# Side-chain changes in a minibinder against ribosomal protein bL9

The surface covered by the binder on large ribosomal subunit protein bL9, from Erysipelotrichia, ran from the N-terminal strands, along one face of a long helix, to a C-terminal region rich in lysine and arginine. The binder, 93 residues long, met it with three helices and a loop.

Target sequence: MRIILLQDVKGVGKKGQTVEVSDGYASNFLLPKRLAVIETSRSIEVLNKQIKDHKDALAEQKAKAEEIAKKLEAITLEFEAQVGADQKMFGSISTKQIEAELKNKYNIIIDKRRFVDKSPINSLGYSRLRLELFKGVEGIVNVHVIKKE

Starting binder sequence: GREELVAAFWDQFAAYMKEEEKELAEKYAPDEDYDDEVGYELFKSDLIVDMEEFTERFAKENNASEENFQLLEFIALVMVNEILKREKEKRQQ

In silico complex, binder last:
Amino acid sequence: MRIILLQDVKGVGKKGQTVEVSDGYASNFLLPKRLAVIETSRSIEVLNKQIKDHKDALAEQKAKAEEIAKKLEAITLEFEAQVGADQKMFGSISTKQIEAELKNKYNIIIDKRRFVDKSPINSLGYSRLRLELFKGVEGIVNVHVIKKE
Amino acid sequence: GREELVAAFWDQFAAYMKEEEKELAEKYAPDEDYDDEVGYELFKSDLIVDMEEFTERFAKENNASEENFQLLEFIALVMVNEILKREKEKRQQ
Repeated sequence: MRIILLQDVKGVGKKGQTVEVSDGYASNFLLPKRLAVIETSRSIEVLNKQIKDHKDALAEQKAKAEEIAKKLEAITLEFEAQVGADQKMFGSISTKQIEAELKNKYNIIIDKRRFVDKSPINSLGYSRLRLELFKGVEGIVNVHVIKKE
Repeated sequence: GREELVAAFWDQFAAYMKEEEKELAEKYAPDEDYDDEVGYELFKSDLIVDMEEFTERFAKENNASEENFQLLEFIALVMVNEILKREKEKRQQ
């Protein structure tokens, strides 16, 4: 088996060197311990397919995220809140509530760990909540908190 | 040559992945309100993006041939597959 060493291996060779080793030594020691990679046309073909499949999956995920970002531009979530005489809100609007409203009213499913700032909304008026829908794809959730009559 | 390119790539990529693995594991740590499987898929997705971006940038900065770039992608995927295996096993405990 031809392999490329990822670090110096005593009795085998130096980092970056291509060497021939027994299949057993590679499969039981070098490869599992991340000391080498296989250099064969078949092994390269298998991993190139995995790379392509990953790229295709990422492109699809990114496209879905961009579509959701566009949908969010047209949405303003409305919440009602009770206030005191000083106009201060009782309670707050959490990212969990926002996640649920998007799902229930607009059928938009996002994971709250994607919100940049997870702090709850504690004031009346408009808020623009930033989230990372996919790595490198920003979304904005527009929220309007109004006084409950 | 090729050997020096691979050695330099491995050193820089390994250091980068160590920091990214740690950062992403914290970002997508399991939460009582969330399925661990969703957290793992988010971790995986971001890690693979990081792998591709780093490998492309490194190849450009070092004027790697197309053949050498494919080799770097192959090496990077081997390391990333090990990281993904460890993270998945960790989340199943």

Every structure and effect on binding described here was computed, not measured. Each mutant was made from and compared with the template, the best design up to that point.

## Y28W and M79D

Together, Y28W and M79D were predicted to weaken binding. In binder helix 1, Y28 had rested against target R113 and hydrogen-bonded to R114. Tryptophan touched both arginines and made a backbone hydrogen bond to R113, but lacked the bond to R114. In helix 3, M79 had only grazed target R34, and aspartate found no lasting partner. Either mutation could have been responsible, and neither was kept.

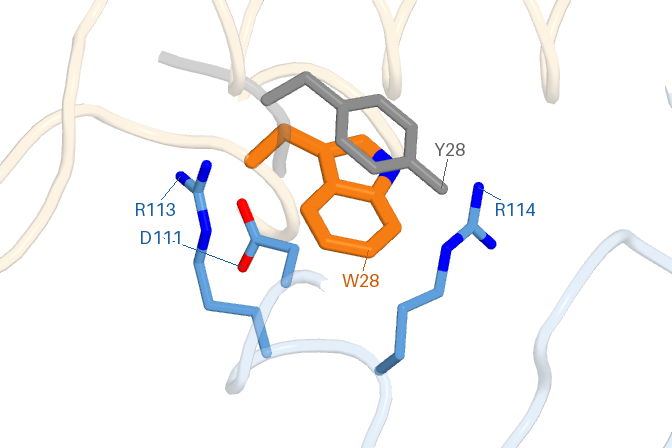
Y28W beside target D111, R113 and R114, with the old side chain in gray, the new one in orange and target residues in blue. Dashes in these pictures mark polar contacts in a single prediction; the text goes by what most predictions agree on, which may be fewer bonds.

## W10I

With W10I, predicted binding was essentially unchanged. The helix 1 tryptophan had lain against target L6, and isoleucine reached both L6 and K15, suggesting that this patch did not need a large ring. Elsewhere, binder E82 gained a salt bridge to target R34, while binder Y34 lost its packing against target E99. The starting design remained the template.

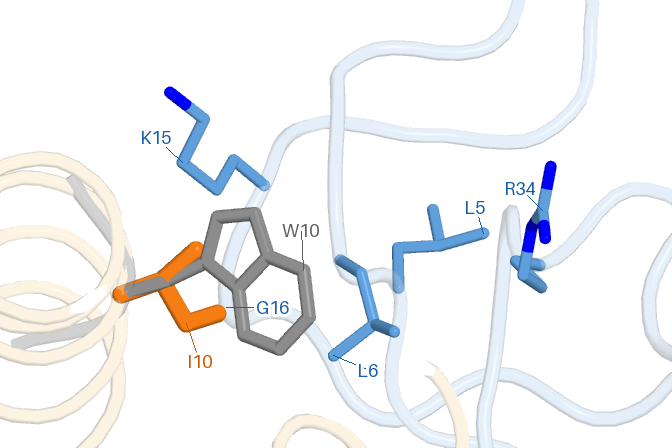
W10I with target L5, L6, K15, G16 and R34.

## Y34D and D46E

The calculation neither favored nor disfavored Y34D with D46E. From the binder loop, Y34 had contacted target E99 and D111 through R113, hydrogen-bonding to E99 and the K112 backbone. Aspartate held none of this, and neighboring D33 lost its salt bridge to target K112. In helix 2, E46 preserved the salt bridge to target R114, and binder E53 gained one to target K135. The contacts did not readily explain why the loop losses cost so little. The pair was set aside.

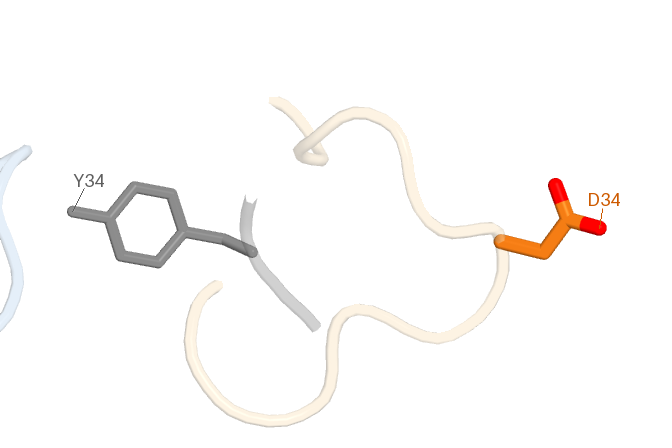
Y34D, with the old binder laid onto the new pose and no target residue near enough to draw.

## D46K and E73W

Predicted binding was far weaker with D46K and E73W. Binder D46 had formed a salt bridge with target R114, while E73, in helix 3, had paired with target K55 and touched I51. The mutant could not be placed reliably, so its contacts were unknown. Removing two acids that faced basic residues was a plausible cause, although the bulk of tryptophan may also have mattered. Both mutations were dropped.

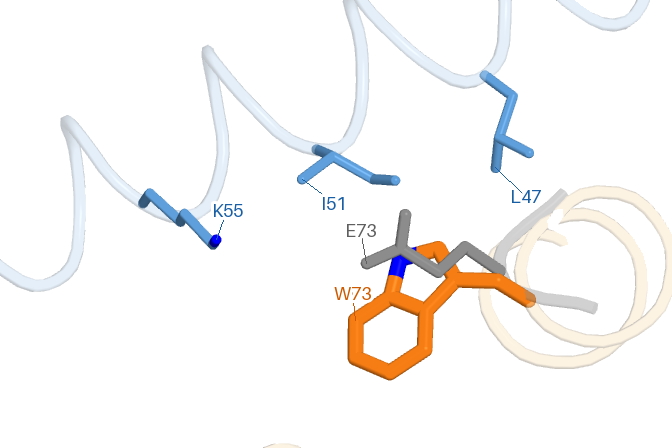
E73W with target L47, I51 and K55.

## E52F

The modelled interaction got stronger with E52F. This helix 2 position faced the long target helix, where glutamate had touched K55 without forming a salt bridge. Phenylalanine kept that contact and spread over I51, H54 and L58. The gain probably came from covering exposed nonpolar surface with a hydrophobic side chain in place of a charged one. This mutant became the template.

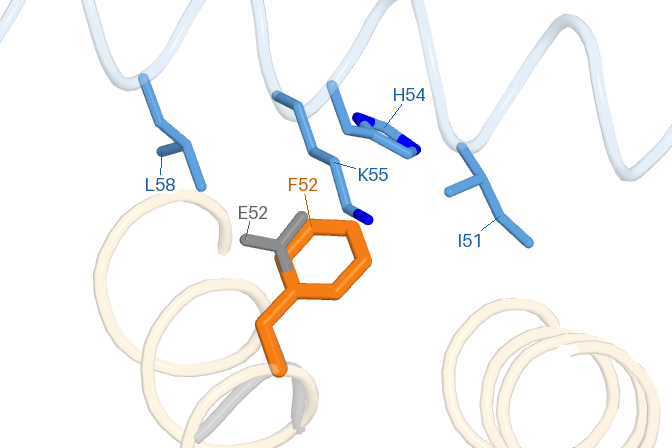
E52F with target I51, H54, K55 and L58.

## K44H and L77V

Combining K44H with L77V reduced predicted binding. Binder position 44, in helix 2, only brushed target H54 as either lysine or histidine. In helix 3, valine met target L47 and I51 just as leucine had. Valine is shorter and less suited to a helix, which may have contributed, but the contacts gave no clear explanation. The template was retained.

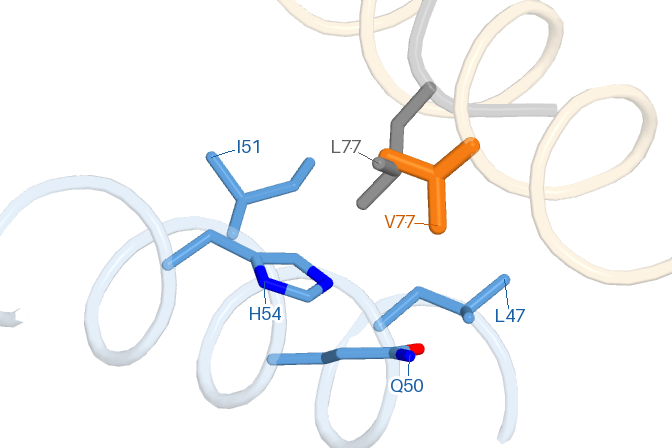
L77V with target L47, Q50, I51 and H54.

## D33E and F52L

D33E and F52L left predicted binding about where it was. In the binder loop, E33 kept the salt bridge to target K96 but not the one to K112. Leucine at 52 still covered target I51 and K55, though no longer H54 or L58, and binder V38 picked up target D111. A smaller hydrophobic residue thus seemed adequate at 52, at least in this pairing. The template kept D33 and F52.

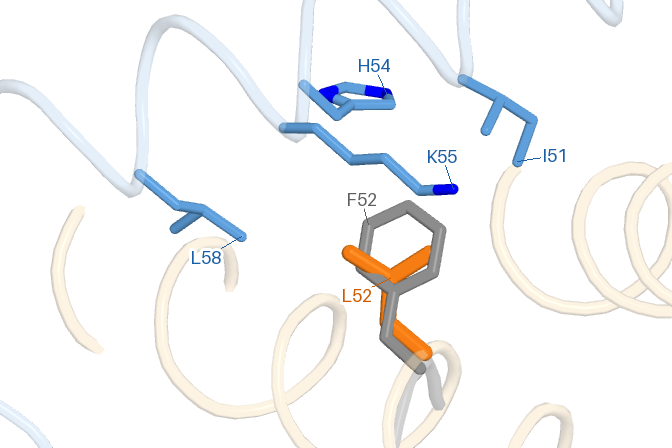
F52L with target I51, H54, K55 and L58.

## W10I and Y28F

W10I together with Y28F was favored by the calculation. In this template, binder W10 had touched target L6 and hydrogen-bonded to its backbone; isoleucine gave up the bond and contacted L6 and K15. Binder F28 kept the packing and backbone hydrogen bond to target R113, and lay against R114 where tyrosine had hydrogen-bonded to it. Aromatic rings can sit well against arginine, and the earlier neutrality of W10I pointed toward Y28F, but that mutation was never tested alone. Both were carried forward.

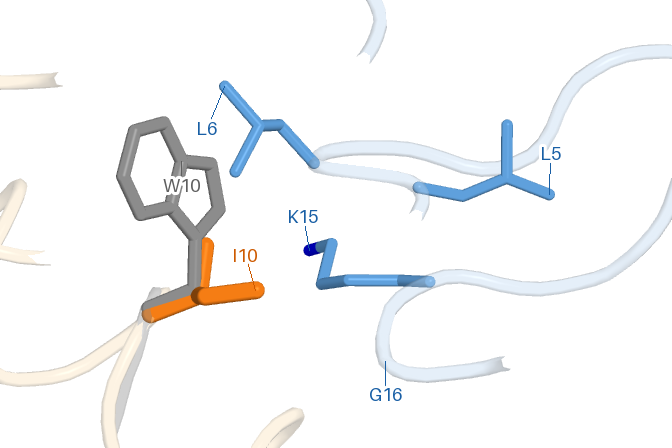
W10I with target L5, L6, K15 and G16.

## P30Y

P30Y made no appreciable difference to predicted binding. The proline, in the binder loop, had been at the very edge of target R113, and tyrosine made no persistent contact, so the added ring apparently had nothing to cover. Nearby, binder F28 lost its backbone hydrogen bond to target R113. Proline stayed in the template.

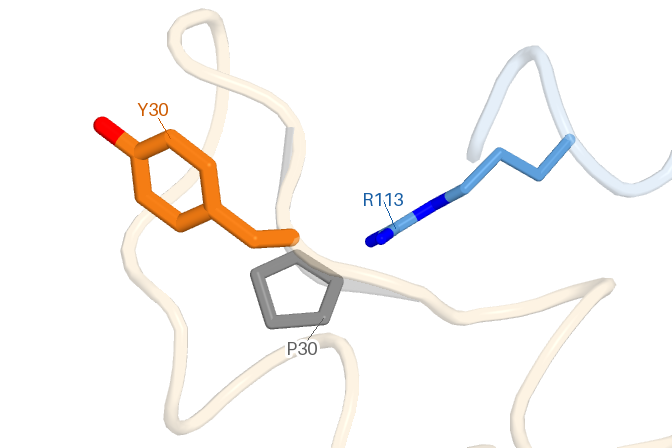
P30Y with target R113.

## E3L and D50W

For E3L with D50W, the modelled interaction was about as strong as before. Near the start of helix 1, leucine lay over target G16 and Q17 as glutamate had. In helix 2, tryptophan replaced the salt bridge from D50 to target K135 with a glancing contact. That bridge appeared dispensable here, perhaps because binder E20 also paired with K135. Neither mutation was adopted.

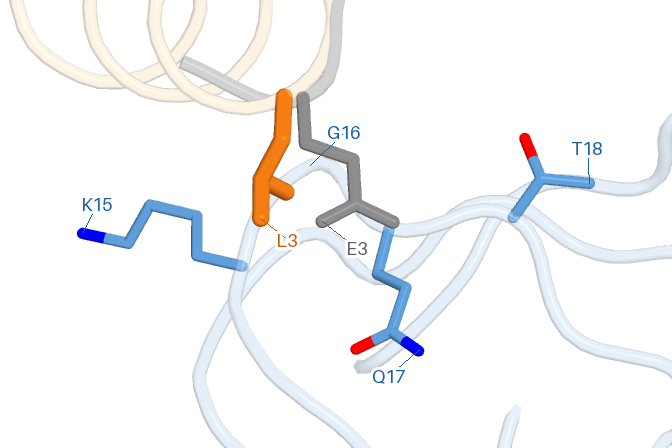
E3L with target K15, G16, Q17 and T18.

## F74I and K85R

F74I and K85R, both in helix 3, were predicted to strengthen binding. Binder F74 had contacted target V37 and L47, whereas isoleucine contacted I44 and L47, both on the long helix. Position 85 remained a positive charge close to target R34. A better fit among aliphatic side chains was a reasonable inference, but the two mutations were not separated. The double mutant became the template.

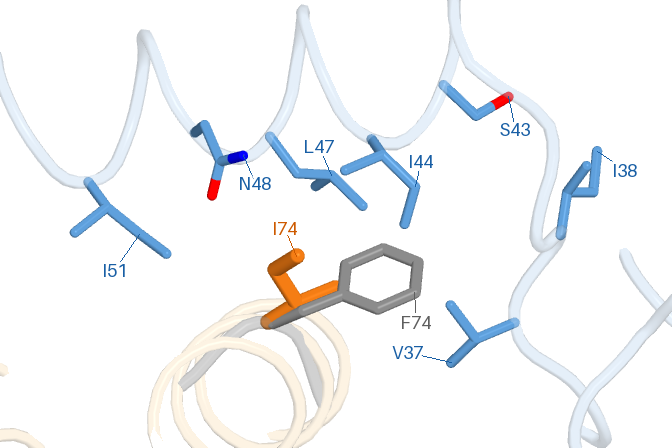
F74I amid target residues including V37, I44, L47 and I51.

## D46K and L77F

The calculation disfavored D46K with L77F. Lysine at binder position 46 lost the salt bridge to target R114 and put a positive charge near K135. Binder F28 also lost its packing against R114, and target K135 exchanged its bridge to binder E20 for one to E53. Meanwhile F77 added target L47 and H54 to the Q50 and I51 contacts made by leucine. Charge reversal on this basic patch seemed the likelier cause, and the pair was discarded.

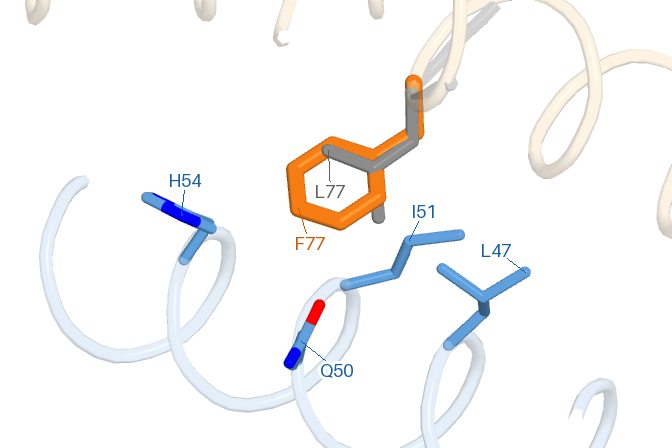
L77F with target L47, Q50, I51 and H54.

## L42M and L77F

When L77F came with L42M, predicted binding was effectively unchanged. In helix 2, methionine kept the contact of L42 with target D111 and extended to R114. F77 again spanned target L47, Q50, I51 and H54, and binder E20 again lost its bridge to target K135. Broader contact brought no net gain, but the tolerance of F77 here added to the suspicion on D46K in the previous mutant. The template stood.

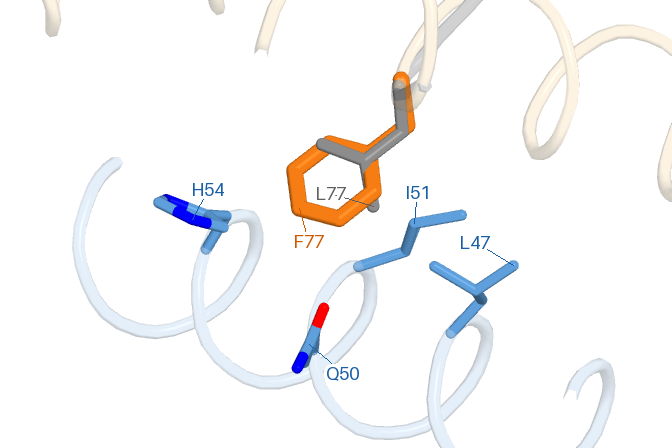
L77F beside target L47, Q50, I51 and H54.

## A7G and E20G

The helix 1 mutations A7G and E20G had little effect on predicted binding. Binder position 7 only skimmed target K15 and G16, with or without its methyl group. Glycine at 20 removed a salt bridge to target K135, which still had binder D50 as a partner, possibly explaining the tolerance. The glycines were not carried forward.

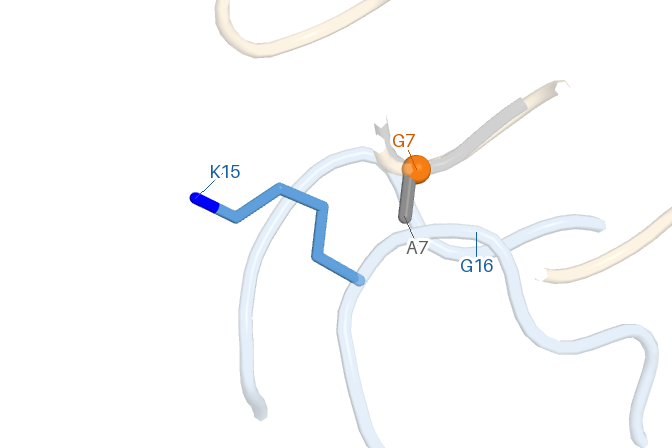
A7G with target K15 and G16.

## Y34N and D50E

Predicted binding held steady with Y34N and D50E. Asparagine in the binder loop retained only a contact with target R113, giving up the hydrogen bonds of tyrosine to E99 and the K112 backbone. E50 maintained the salt bridge to target K135, although binder E20 lost its own. Once more, Y34 seemed to matter less than its extensive contacts implied. The template was left as it was.

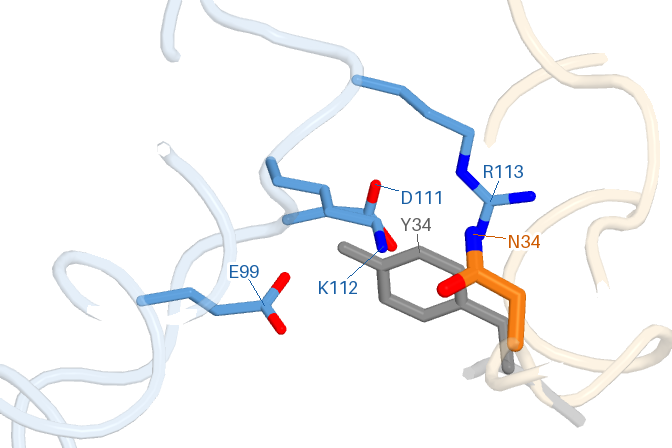
Y34N with target E99, D111, K112 and R113.

## E3D and F52H

The modelled interaction got weaker with E3D and F52H. The shorter acid at binder position 3 touched target Q17 but no longer G16. Histidine at 52 held only target K55, leaving I51, H54 and L58. New contacts from binder R2 to target T18 and from binder L77 to target L47 did not compensate. Polar histidine resembled the original glutamate in missing I51, which both phenylalanine and leucine had covered, though E3D may have shared the cost. Neither was kept.

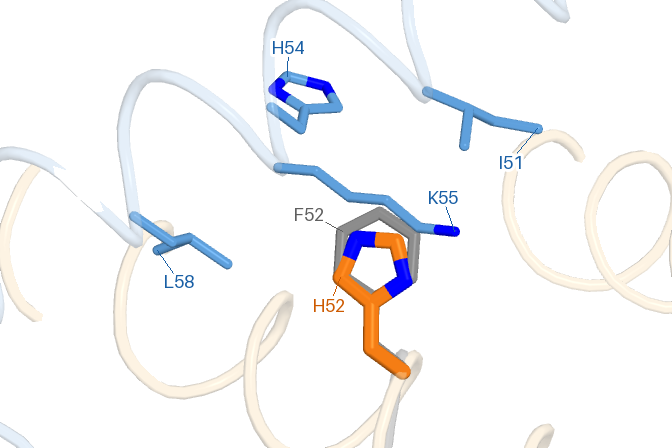
F52H with target I51, H54, K55 and L58.

## R2H

R2H was predicted to leave binding much the same. At the start of helix 1, binder R2 had formed a salt bridge with target E39 while sitting close to the target's own R2. Histidine made no stable contact, so an attraction and a repulsion disappeared together and may have cancelled. Arginine was retained.

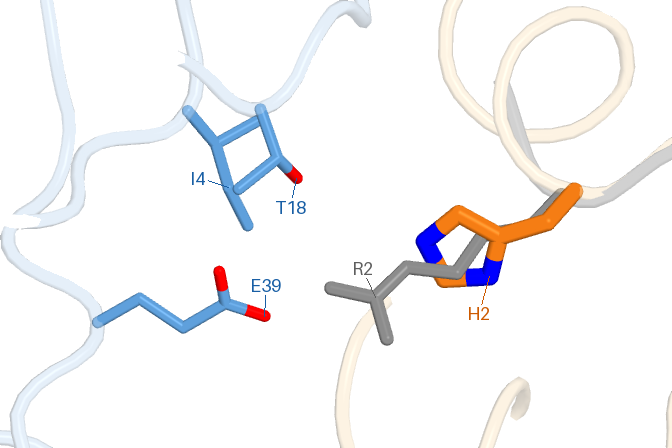
R2H with target I4, T18 and E39.

## The design with W10I, Y28F, E52F, F74I and K85R

The best design of the series carried these five mutations. Its predicted binding was far stronger than that of the starting design, and its interface was modelled with confidence.

Final binder sequence: GREELVAAFIDQFAAYMKEEEKELAEKFAPDEDYDDEVGYELFKSDLIVDMFEFTERFAKENNASEENFQLLEIIALVMVNEILRREKEKRQQ

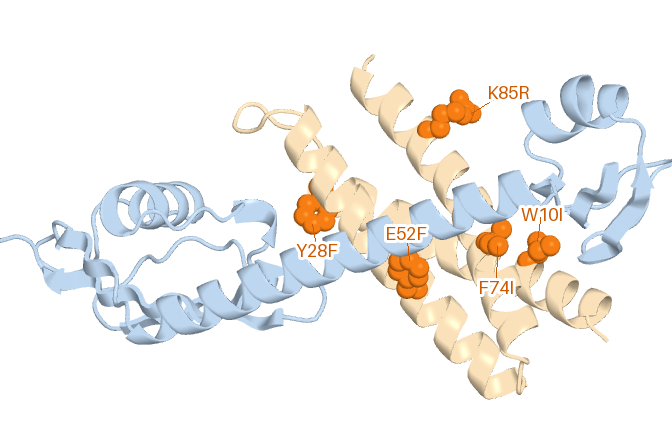
The whole final complex, with the target in pale blue, the binder in pale orange and side chains that differ from the start as orange spheres.

## What the predictions favored against bL9

Along the long target helix, from I44 to L58, the predictions favored hydrophobic cover. The clearest case was binder position 52, where phenylalanine outperformed glutamate and leucine appeared to serve too. Isoleucine at 74 was favored together with R85, and leucine or phenylalanine suited 77. To either side, I10 against target L6 and K15 and F28 against target R113 and R114 were favored as a pair.

Opposite target R114 and K135, the calculation appeared to prefer an acid at binder position 46, either aspartate or glutamate. Binder positions 2, 7, 20, 30, 33, 34 and 50 tolerated the substitutions tried, even when salt bridges or hydrogen bonds were lost.

The predictions argued most consistently against lysine at binder position 46. Histidine at 52, tryptophan at 73, valine at 77 and the pairing of W28 with D79 also looked best avoided, with the caution that each was seen only in a double mutant.